# Varying an antibody against the histone acetyltransferase GCN5

GCN5 is an enzyme that acetylates histones, and the target here was a fragment of the protein from Eurotiomycetidae fungi. The binder was an antibody Fv with a heavy chain (HC) and a light chain (LC).

Target: MDELARAPRHGPHFNELRRFLNQIQNHKQAWTFLSPVNKDEVPDYYNVITSPMDLSAMEQRLGQDSYTAPKDLVANLTLIFSNCRPYNDATTVYAKCANKLEKYMWSLIKEIPEWFDLLEE

Starting antibody: VH: QVQLVQSGAEVKKPGSSVKVSCRASGGTFSKSSISWVRQAPGQGLEWMGGISVSLDRTHYAQKFQGRVTITADASTSTAYMELSSLRSEDTAVYYCARLADADDDSDDQLISGFPYWGQGTLVTVSS VL: AIRMTQSPSSVSASVGDRVTITCRASQSIGPALAWYQQKPGKAPKLLIYSASNLLSGVPSRFSGSGSGTDFTLTISSLQPEDFATYYCQQDEEQYYTFGPGTKVDIK

Predicted structure:
């Protein structure tokens, strides 16, 4: 029996969330958010940001079925963006990337009728 | 057009302090990010630290932590760098540099790095 | 701090030559690398941002490439005015590091 063919099954939203997260991860402005900020190179970051989030952590959570609805995944994305602004002002490359990626995220959601309730926020 | 004009050259004795000013014109100073970069004679560029004016948040290179203080005065659109406990190896040209304003970016391009530089301030430390 | 290295430390080349300068970061920085030109007695001049984007007004003979840890600046046909020292620079959450520089001399 092929062990890979018996891999854990995922919840009903997994495929659409996987595709959505892939689009975010592949955006040219996503690079800074792909992994956690390195404390050794940015020593004060975690003193300012108490609820860190990054795309690798989101990928792990998705694989563990931690997102029960699209709103939960989008909340983690908005946490990435909102974490960026208290540490990085608008002139920094990091804030600029967050602004571009957030605009892109909403443009994707606007093309998913089943998610339109998120646009009211 | 953003322009950065720095204070004039200074000669200092070891153990003293120096404070270099950087007056900005153009752009929106209160939303700017300004860094200080020095260059010893015949040597490369060395980032010392910077300030996010809107957040009133400073970042210092570890080498200068405890000796450098960077401040900004929005009412005069001027940033300052003060280096204390001067040594002969602190003899250098000190530059201020500013990131592009967020409003300067197009949808297709995110300008990063430092497009705006002051003319430099020579600080000579000698006995 | 993220360490930056450059190779070569210096190069002598003739007008019209293709010159390639490399820069390496001690950890991945994505495309967050800038290139500067500095002539003696002058402030550095930004040439390229985000690894490959040419700043407006910079001659098209300059180009950049790379992502992650390895980056390249290329001057496709060296001109007399390109005599200068070239620096790479990284950004890690507002902690910046410059490379040590590469001096380009015209033969």
């Amino acid at each position: 029996m092929d062990e890979l063919a018996r891999a854990p099954r995922h919840g009903p939203h997994f495929n659409e969330l996987r595709r959505f997260l892939n689009q975010i991860q592949n955006h040219k402005q996503a690079w800074t958010f792909l992994s956690p900020v390195n404390k050794d190179e940015v020593p004060d970051y975690y003193n300012v940001i108490t609820s860190p989030m990054d795309l690798s952590a989101m990928e792990q959570r998705l694989g563990q079925d931690s997102y029960t609805a699209p709103k939960d995944l989008v909340a983690n994305l908005t946490l990435i963006f909102s974490n960026c602004r208290p540490y990085n002002d608008a002139t920094t490359v990091y804030a600029k990337c967050a602004n571009k990626l957030e605009k892109y995220m909403w443009s994707l959601i606007k093309e998913i009728p089943e998610w339109f309730d998120l646009l009211e926020e | 057009q953003v322009q950065l004009v720095q204070s004039g050259a200074e000669v200092k004795k070891p153990g003293s302090s120096v404070k270099v000013s950087c007056r900005a014109s153009g752009g929106t100073f209160s939303k700017s990010s300004i860094s200080w970069v020095r260059q010893a004679p015949g040597q490369g560029l060395e980032w010392m630290g910077g300030i996010s004016v809107s957040l009133d948040r400073t970042h210092y290179a570890q080498k200068f932590q405890g000796r450098v203080t960077i401040t900004a005065d929005a009412s005069t659109s001027t940033a300052y760098m003060e280096l204390s406990s001067l040594r002969s190896e602190d003899t250098a040209v000190y530059y201020c540099a500013r990131l592009a304003d967020a409003d300067d970016d197009s949808d297709d391009q995110l300008i990063s790095g430092f497009p705006y530089w002051g003319q430099g301030t020579l600080v000579t430390v000698s006995s | 701090a993220i360490r930056m290295t450059q190779s070569p430390s210096s190069v002598s080349a003739s007008v019209g030559d293709r010159v390639t300068i490399t820069c390496r970061a001690s950890q991945s920085i994505g495309p967050a690398l800038a290139w500067y030109q500095q002539k003696p007695g002058k402030a550095p001049k930004l040439l390229i941002y985000s690894a490959s984007n040419l700043l407006s007004g910079v001659p098209s003979r300059f180009s950049g490439s790379g992502s992650g840890t390895d980056f390249t600046l290329t001057i496709s046909s060296l001109q007399p005015e390109d005599f200068a020292t070239y620096y790479c620079q990284q950004d890690e959450e507002q902690y910046y590091t410059f490379g040590p520089g590469t001096k380009v001399d015209i033969k």

The site combined helical residues, including Trp31, Tyr87, Tyr94, Lys96 and Lys100, with loops around Val37–Asp44 and Asn88–Thr92. Antibody residues are marked HC or LC, and unmarked residues belong to the target. Numbering runs sequentially along each chain, without an antibody numbering scheme.

All structures and outcomes here were computed, not measured. Each variant was compared with the parent, meaning the best design up to that point.

## HC Leu110→Lys

HC Leu110, in CDR-H3, packed against Gln29, Lys96, Cys97 and Lys100. According to the prediction, the lysine variant bound far worse than the parent. No reliable binding pose emerged. Leucine can lie along the hydrocarbon stems of target lysines, whereas another lysine probably brought unwelcome positive charge.

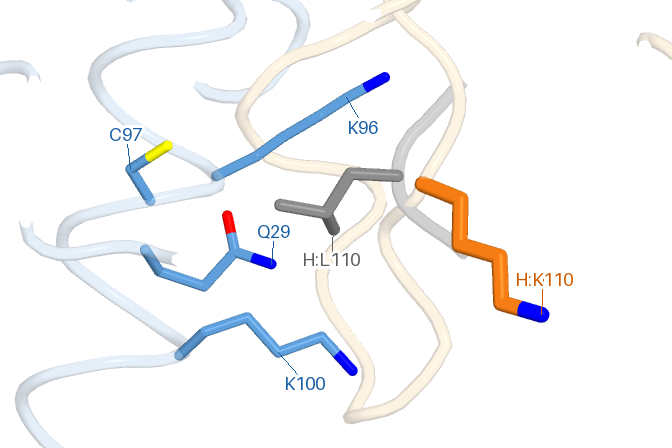
HC Leu110→Lys is laid onto the parent's pose near Gln29, Lys96, Cys97 and Lys100, with the old side chain gray, the new one orange and target residues blue. Dashes in these pictures mark polar contacts in a single prediction; the text goes by what most predictions agree on, which may be fewer bonds.

## HC Arg57→Tyr

HC Arg57, in CDR-H2, rested on Val48 and Tyr87 and hydrogen-bonded to the Pro86 backbone. The binder carrying tyrosine fell far short of the parent in predicted binding. Its placement was uncertain, so the cause was unclear, though this parent may have depended on the arginine's contacts.

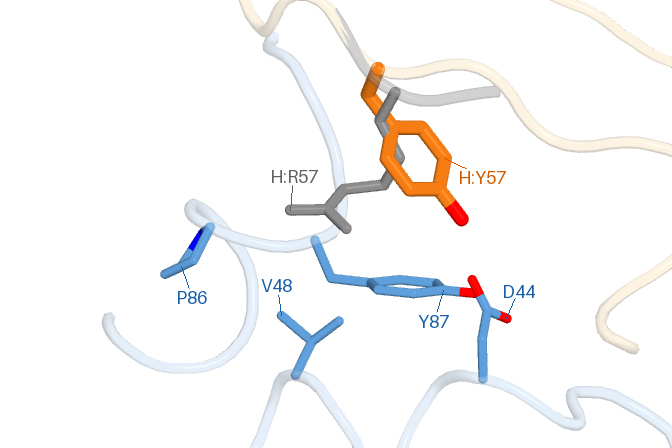
HC Arg57→Tyr is overlaid on the parent's pose beside Asp44, Val48, Pro86 and Tyr87.

## HC Leu55→Lys with LC Gly30→Tyr, Glu92→Leu and Glu93→Gly

HC Leu55 lay against Asn88 and Asp89, LC Gly30 grazed Trp31, and LC Glu92 touched Val42. LC Glu93 packed among Val37, Val42 and Tyr94, bonding to Asn88 and, through its backbone, Tyr94. In silico, affinity declined steeply, and no dependable pose was found. Removing the well-embedded LC Glu93 side chain was a plausible cause, but it was not tested alone.

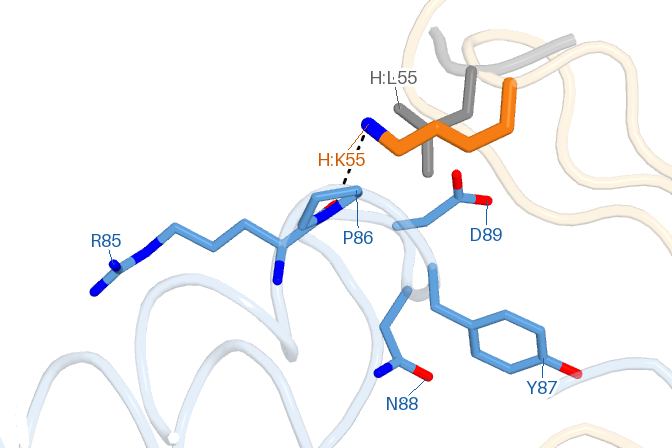
HC Leu55→Lys is shown with Arg85, Pro86, Tyr87, Asn88 and Asp89.

## HC Arg57→Trp

This variant replaced the arginine beside Val48, Pro86 and Tyr87 with the largest aromatic residue. The computed verdict was a severely impaired binder. Again the complex could not be modelled with confidence, suggesting that a ring alone could not replace arginine in this parent.

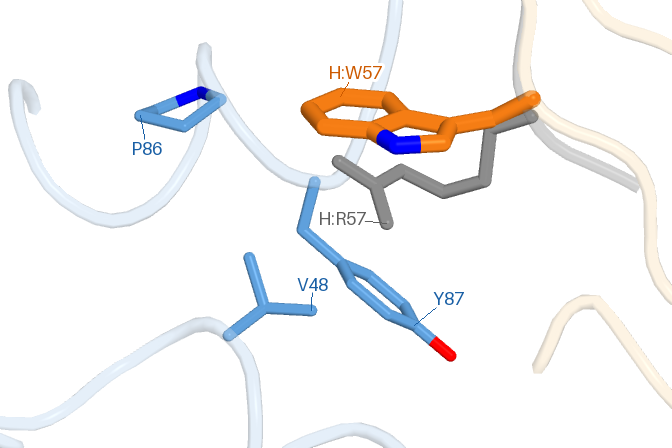
HC Arg57→Trp is superimposed on the parent's pose with Val48, Pro86 and Tyr87.

## HC Ser32→Gly, Ser52→Lys and Asp107→Val with LC Gln27→Asp

HC Ser32 brushed Thr91, HC Ser52 hydrogen-bonded to Asp89, and LC Gln27 bonded to Asn38. HC Asp107 held Lys100 through a salt bridge and a backbone hydrogen bond. The model suggested that these changes left affinity far lower, with no trustworthy pose. Lysine may have been too long for the serine's place, although several polar contacts were disturbed at once.

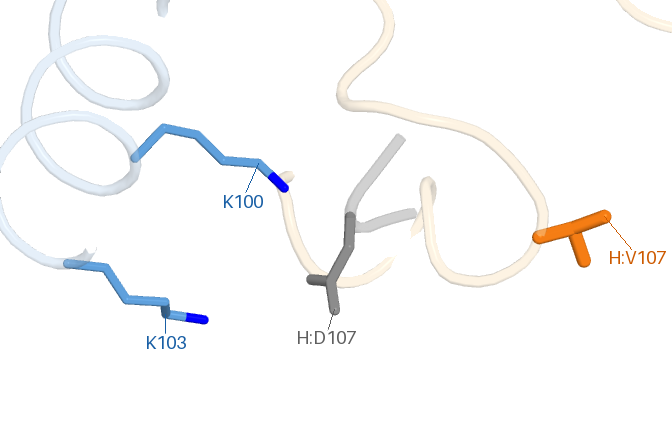
HC Asp107→Val is laid onto the parent's pose near Lys100 and Lys103.

## HC Ala102→Pro and Asp107→Asn with LC Asp91→Glu and Glu93→Phe

HC Ala102 touched Ala90, and HC Asp107 paired with Lys100. In CDR-L3, LC Asp91 contacted Tyr94, while LC Glu93 sat among Val37, Val42, Asn88 and Tyr94. These changes were predicted to render the binder more potent, and the variant became the parent.

LC Phe93 packed against Val37, Val42, Tyr45, Tyr87, Asn88 and Tyr94, and HC Pro102 reached Thr91 as well as Ala90. HC Asn107 and LC Glu91 kept their backbone bonds, but the Lys100 salt bridge disappeared, as did hydrogen bonds from LC positions 93 and 94 to Asn88. A pocket lined with valines and tyrosines plausibly preferred a ring to a carboxylate, though the gain belonged to the whole set.

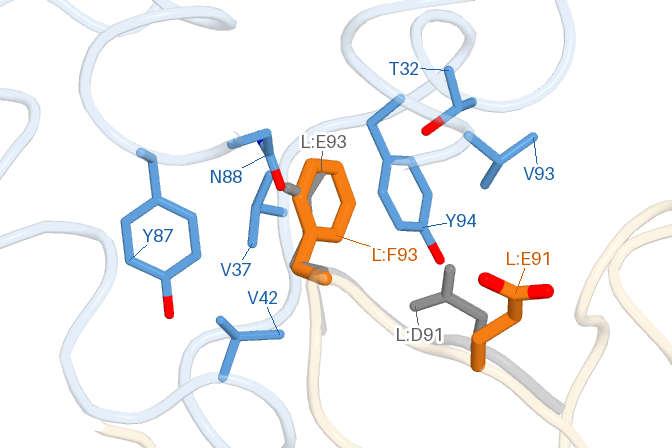
LC Glu93→Phe and Asp91→Glu appear with Val37, Val42, Tyr87, Asn88 and Tyr94.

## HC Lys31→Gln, Ser52→Glu and Leu110→Glu with LC Tyr95→Leu

HC Lys31 skimmed Asp89 and Thr91, HC Ser52 bonded to Asp89, and HC Leu110 lay along Lys96 and Lys100. LC Tyr95 covered Val42 and Pro43 and hydrogen-bonded to Asp44. According to the prediction, this variant bound far worse, and it had no convincing pose. Possible causes included placing an acid beside Asp89, charging the leucine's packing site and losing the tyrosine hydroxyl.

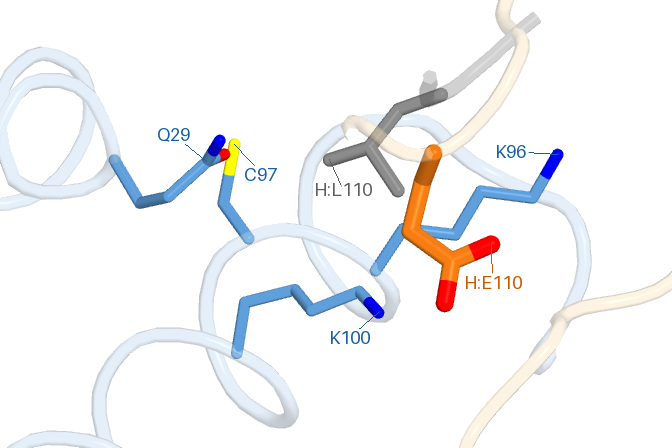
HC Leu110→Glu is shown beside Gln29, Lys96, Cys97 and Lys100.

## LC Gly30→Phe

LC Gly30, in CDR-L1, made only glancing contact with Trp31. The binder carrying phenylalanine outperformed the parent in predicted binding and replaced it.

The ring itself made no consistent target contact. Instead, LC Glu91 traded its backbone bond to Tyr94 for a side-chain bond, LC Glu92 met Glu41, and the HC Asp108 backbone bonded to Lys28. The benefit may therefore have been indirect, through a shift in the loops.

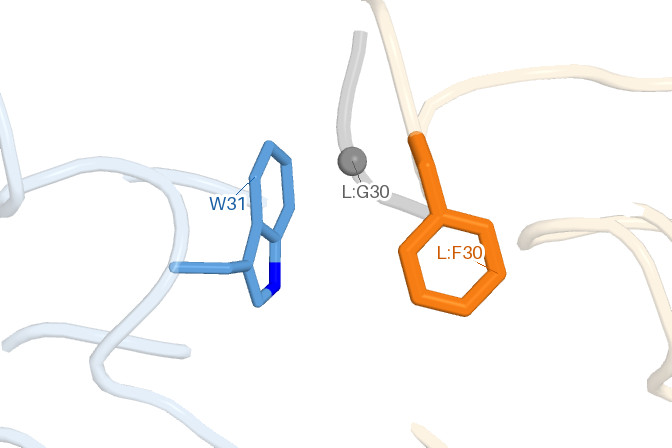
LC Gly30→Phe is shown with Trp31.

## HC Ser54→Leu with LC Tyr95→Lys

HC Ser54 lay at the edge of Asp89, while LC Tyr95 engaged Val42, Pro43 and Asp44. In silico, affinity declined relative to the parent. HC Leu54 found no stable partner, and LC Lys95 bonded only to the Glu41 backbone. Even on this acidic loop, positive charge apparently did not make up for the ring's packing, though the HC change may also have contributed.

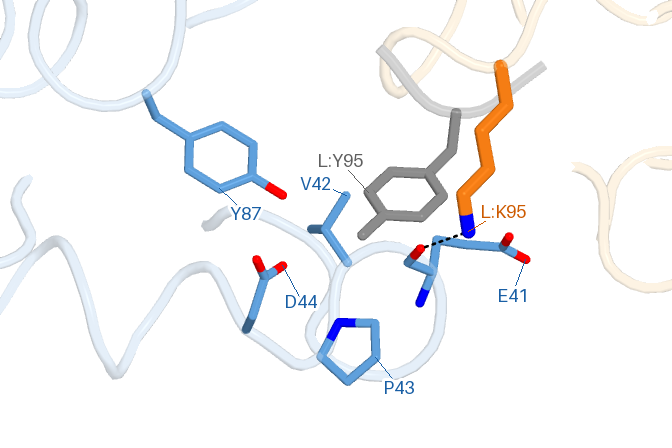
LC Tyr95→Lys appears with Glu41, Val42, Pro43, Asp44 and Tyr87.

## HC Ala100→Trp and Pro102→Ile with LC Glu91→Trp and Gln94→Leu

HC Ala100 grazed Thr91 and Lys96, and HC Pro102 packed against both and Ala90. LC Glu91 hydrogen-bonded to Tyr94, while LC Gln94 touched Thr92 and, in this parent, bonded to Asn88 and the Tyr87 backbone. The modelled verdict was a greatly impaired binder.

Both new HC residues made only marginal contact. LC Trp91 and LC Leu94 still packed against Tyr94 and Thr92, respectively, but their hydrogen bonds were gone. Greasy bulk seemed a poor substitute for those polar links.

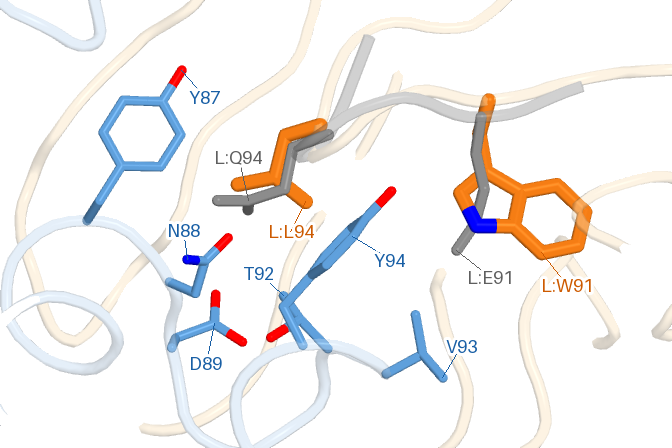
LC Gln94→Leu and Glu91→Trp are shown with Tyr87, Asn88, Thr92 and Tyr94.

## HC Ser54→Asn, Asp101→Lys, Pro102→Ala and Asp105→Ser

HC Ser54 bordered Asp89, and HC Asp101 bordered Thr91 and Lys96. HC Pro102 packed against Ala90, Thr91 and Lys96, and HC Asp105 formed a salt bridge with Lys96. The model suggested that these changes left affinity far lower.

HC Asn54 and HC Ser105 had no lasting contacts, HC Lys101 stayed peripheral, and HC Ala102 touched only Ala90. Removing two acids and adding a base probably made CDR-H3 a poor partner for Lys96.

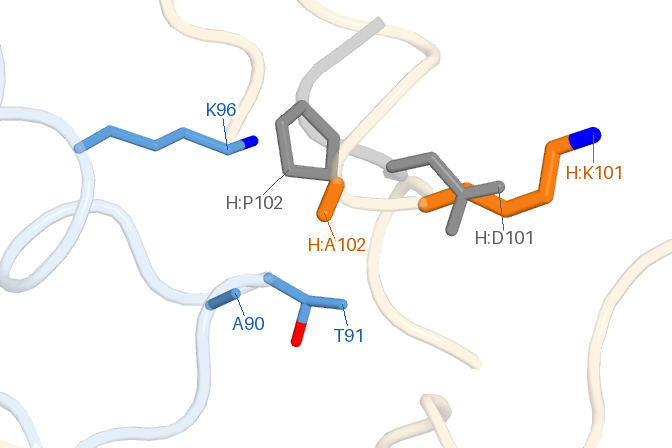
HC Pro102→Ala and Asp101→Lys appear beside Ala90, Thr91 and Lys96.

## LC Ala32→Val and Glu92→Ile

LC Ala32 rested on Trp31, and LC Glu92 on Glu41 and Val42. The pair was predicted to make the binder more potent and was carried forward.

LC Val32 reached Val93 as well as Trp31, LC Ile92 kept the glutamate's partners, and LC Phe30 now packed against Trp31. Removing an acid beside Glu41 and enlarging a small nonpolar residue could each have helped.

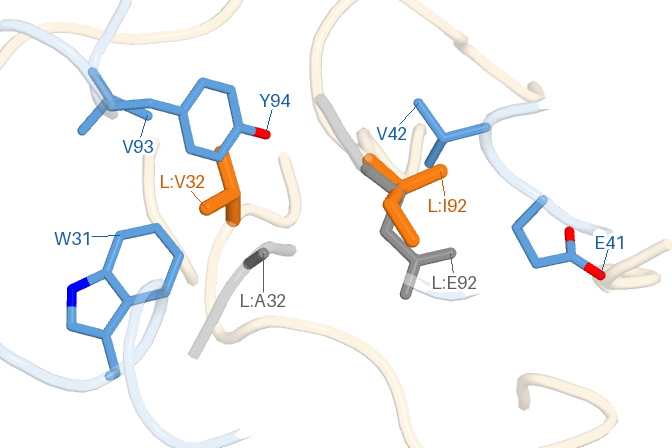
LC Glu92→Ile and Ala32→Val are shown with Trp31, Glu41, Val42 and Val93.

## HC Arg57→Tyr, Ala100→Ile, Asn107→Asp and Ser112→Thr

HC Arg57 still contacted Val48 and the Pro86 backbone, but no longer Tyr87. HC Ala100 and HC Ser112 lightly touched Thr91 and Val93, respectively, and HC Asn107 had no regular partner. According to the prediction, this variant bound better, and it became the parent.

HC Tyr57 hydrogen-bonded to Asp44 and packed against Asp44, Val48 and Tyr87. HC Thr112 packed against Val93, HC Asp107 regained the backbone bond to Lys100, and HC Ile100 remained marginal. Tyrosine had been very unfavorable alone in the starting design, so its effect apparently depended on the accompanying or earlier changes.

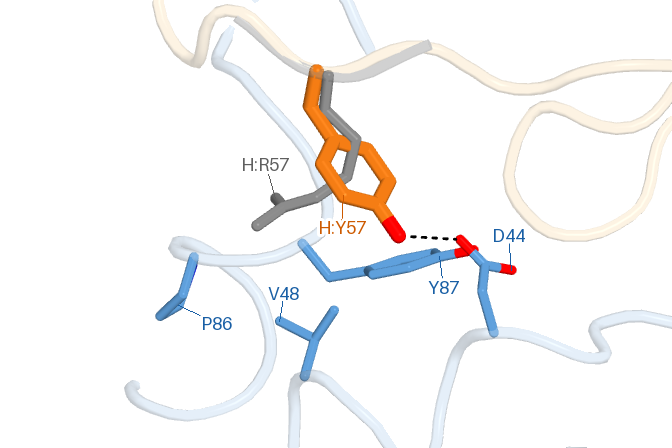
HC Arg57→Tyr is shown with Asp44, Val48, Pro86 and Tyr87.

## LC Phe93→Arg

LC Phe93 sat against Val37, Val42 and Tyr94, with a backbone bond to Tyr94. The binder carrying arginine underperformed the parent in predicted binding. LC Arg93 gained hydrogen bonds to Thr32 but lost Val37, while LC Ile2 lost Glu41 and LC Ile92 lost Val42. The new bonds probably did not repay the cost of putting a charge in a largely nonpolar pocket.

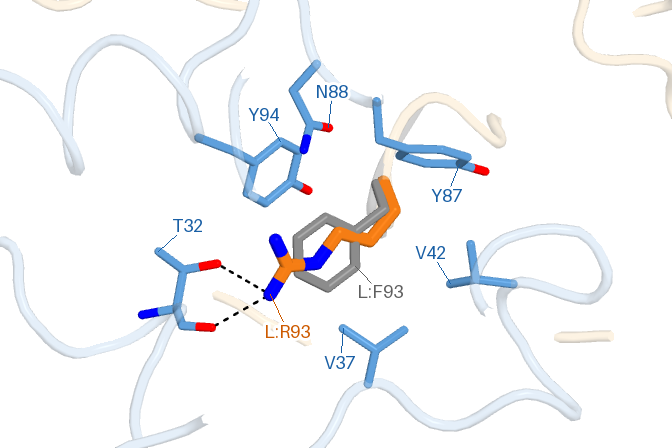
LC Phe93→Arg appears with Thr32, Val37, Val42 and Tyr94.

## HC Tyr57→Arg with LC Phe30→Tyr, Phe93→Gly and Gln94→Pro

HC Tyr57 engaged Asp44, Val48 and Tyr87, and LC Phe30 now lay against Trp31, Thr32 and Tyr94. LC Phe93 occupied its pocket, and LC Gln94 bonded to Tyr87 and Asn88. In silico, affinity dropped sharply.

HC Arg57 and LC Gly93 were left with hydrogen bonds involving backbone atoms, while LC Tyr30 and LC Pro94 hardly met the target. The widespread loss of packing likely mattered, but no single change could be blamed.

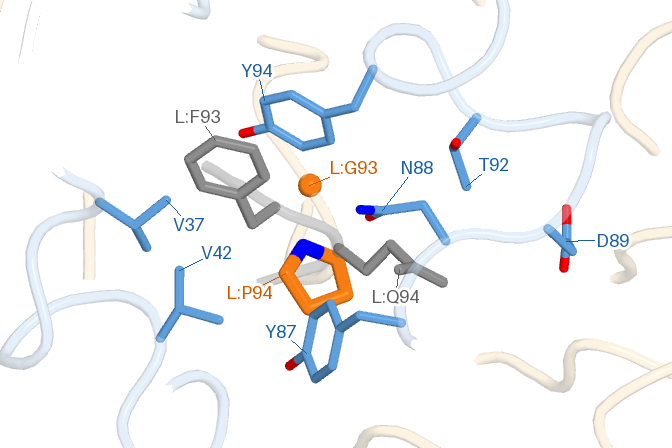
LC Phe93→Gly and Gln94→Pro are shown with Val37, Val42, Tyr87, Asn88 and Tyr94.

## HC Ser32→Gly with LC Pro31→Tyr

HC Ser32 brushed Thr91, and LC Pro31 packed against Trp31. The predicted verdict was an impaired binder. HC Gly32 stayed at the margin, LC Tyr31 made no persistent contact, and the HC Asp105 salt bridge to Lys96 vanished. Compact proline may have fitted the tryptophan better, or glycine may have loosened CDR-H1.

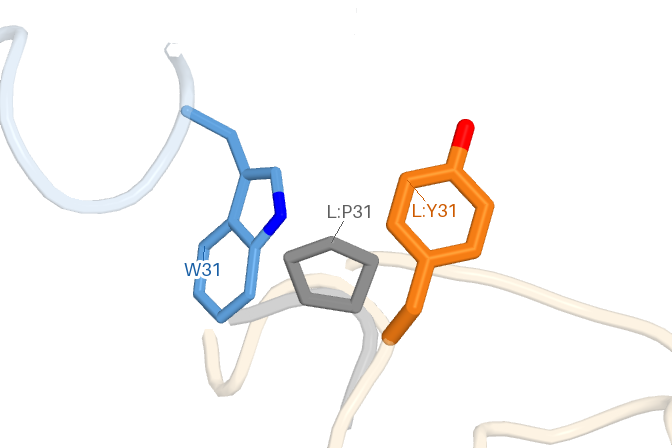
LC Pro31→Tyr is shown beside Trp31.

## LC Glu91→Gly

LC Glu91 packed against Tyr94 and hydrogen-bonded to it. The model suggested that glycine left affinity far lower. Only a backbone bond to Tyr94 remained, and LC Phe30 lost Trp31, Thr32 and Tyr94. The glutamate thus appeared both to grip the target and to support the neighboring CDR-L1 loop.

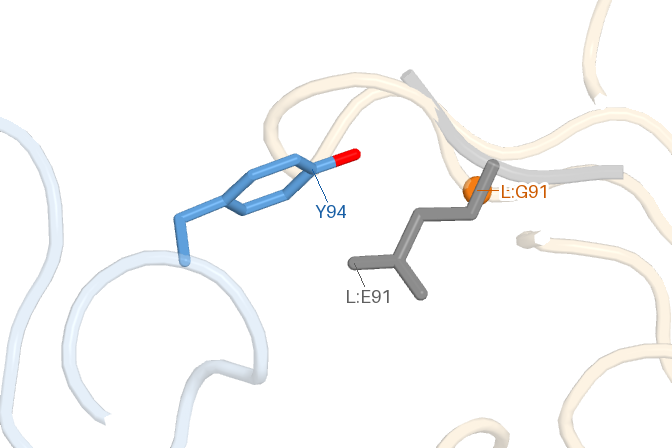
LC Glu91→Gly is shown with Tyr94.

## The resulting design

The best design carried HC Arg57→Tyr, Ala100→Ile, Ala102→Pro and Ser112→Thr, with LC Gly30→Phe, Ala32→Val, Asp91→Glu, Glu92→Ile and Glu93→Phe. HC position 107 had returned to aspartate. Its interface was modelled with confidence, and it was predicted to bind far better than the starting antibody.

Final sequence: VH: QVQLVQSGAEVKKPGSSVKVSCRASGGTFSKSSISWVRQAPGQGLEWMGGISVSLDYTHYAQKFQGRVTITADASTSTAYMELSSLRSEDTAVYYCARLIDPDDDSDDQLITGFPYWGQGTLVTVSS VL: AIRMTQSPSSVSASVGDRVTITCRASQSIFPVLAWYQQKPGKAPKLLIYSASNLLSGVPSRFSGSGSGTDFTLTISSLQPEDFATYYCQQEIFQYYTFGPGTKVDIK

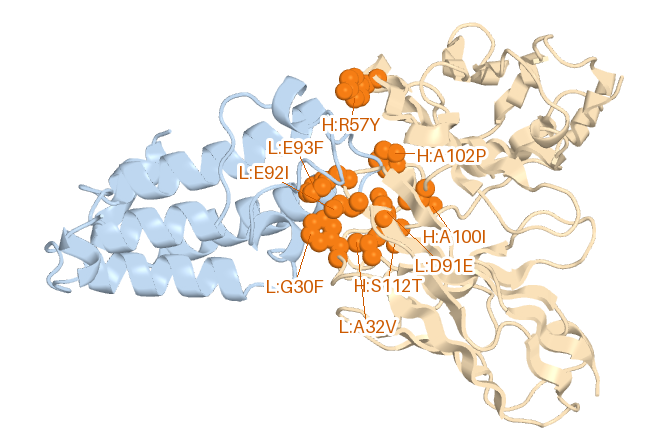
The whole final complex is shown with the target pale blue, the binder pale orange and side chains that differ from the start as orange spheres.

## What this target wants from a binder

In the light chain, the predictions favored an aromatic ring at LC 93 among Val37, Val42 and Tyr94, and a glutamate at LC 91 bonding to Tyr94. Single changes supported both, as well as phenylalanine at LC 30. Evidence from grouped changes favored compact nonpolar residues at LC 31, 32 and 92, glutamine at LC 94 for Tyr87 and Asn88, and tyrosine at LC 95 for Val42–Asp44.

In the heavy chain, they favored leucine at HC 110 along Lys96 and Lys100. Less directly, they supported an acid at HC 105 facing Lys96, proline at HC 102 against Ala90 and Thr91, and a small hydrogen-bonding serine at HC 52 beside Asp89. Tyrosine suited HC 57 only in combination with other changes.

The predictions argued against charge at HC 110 or LC 93, glycine at LC 91 or 93, and trading the polar links of CDR-L3 for hydrophobic bulk.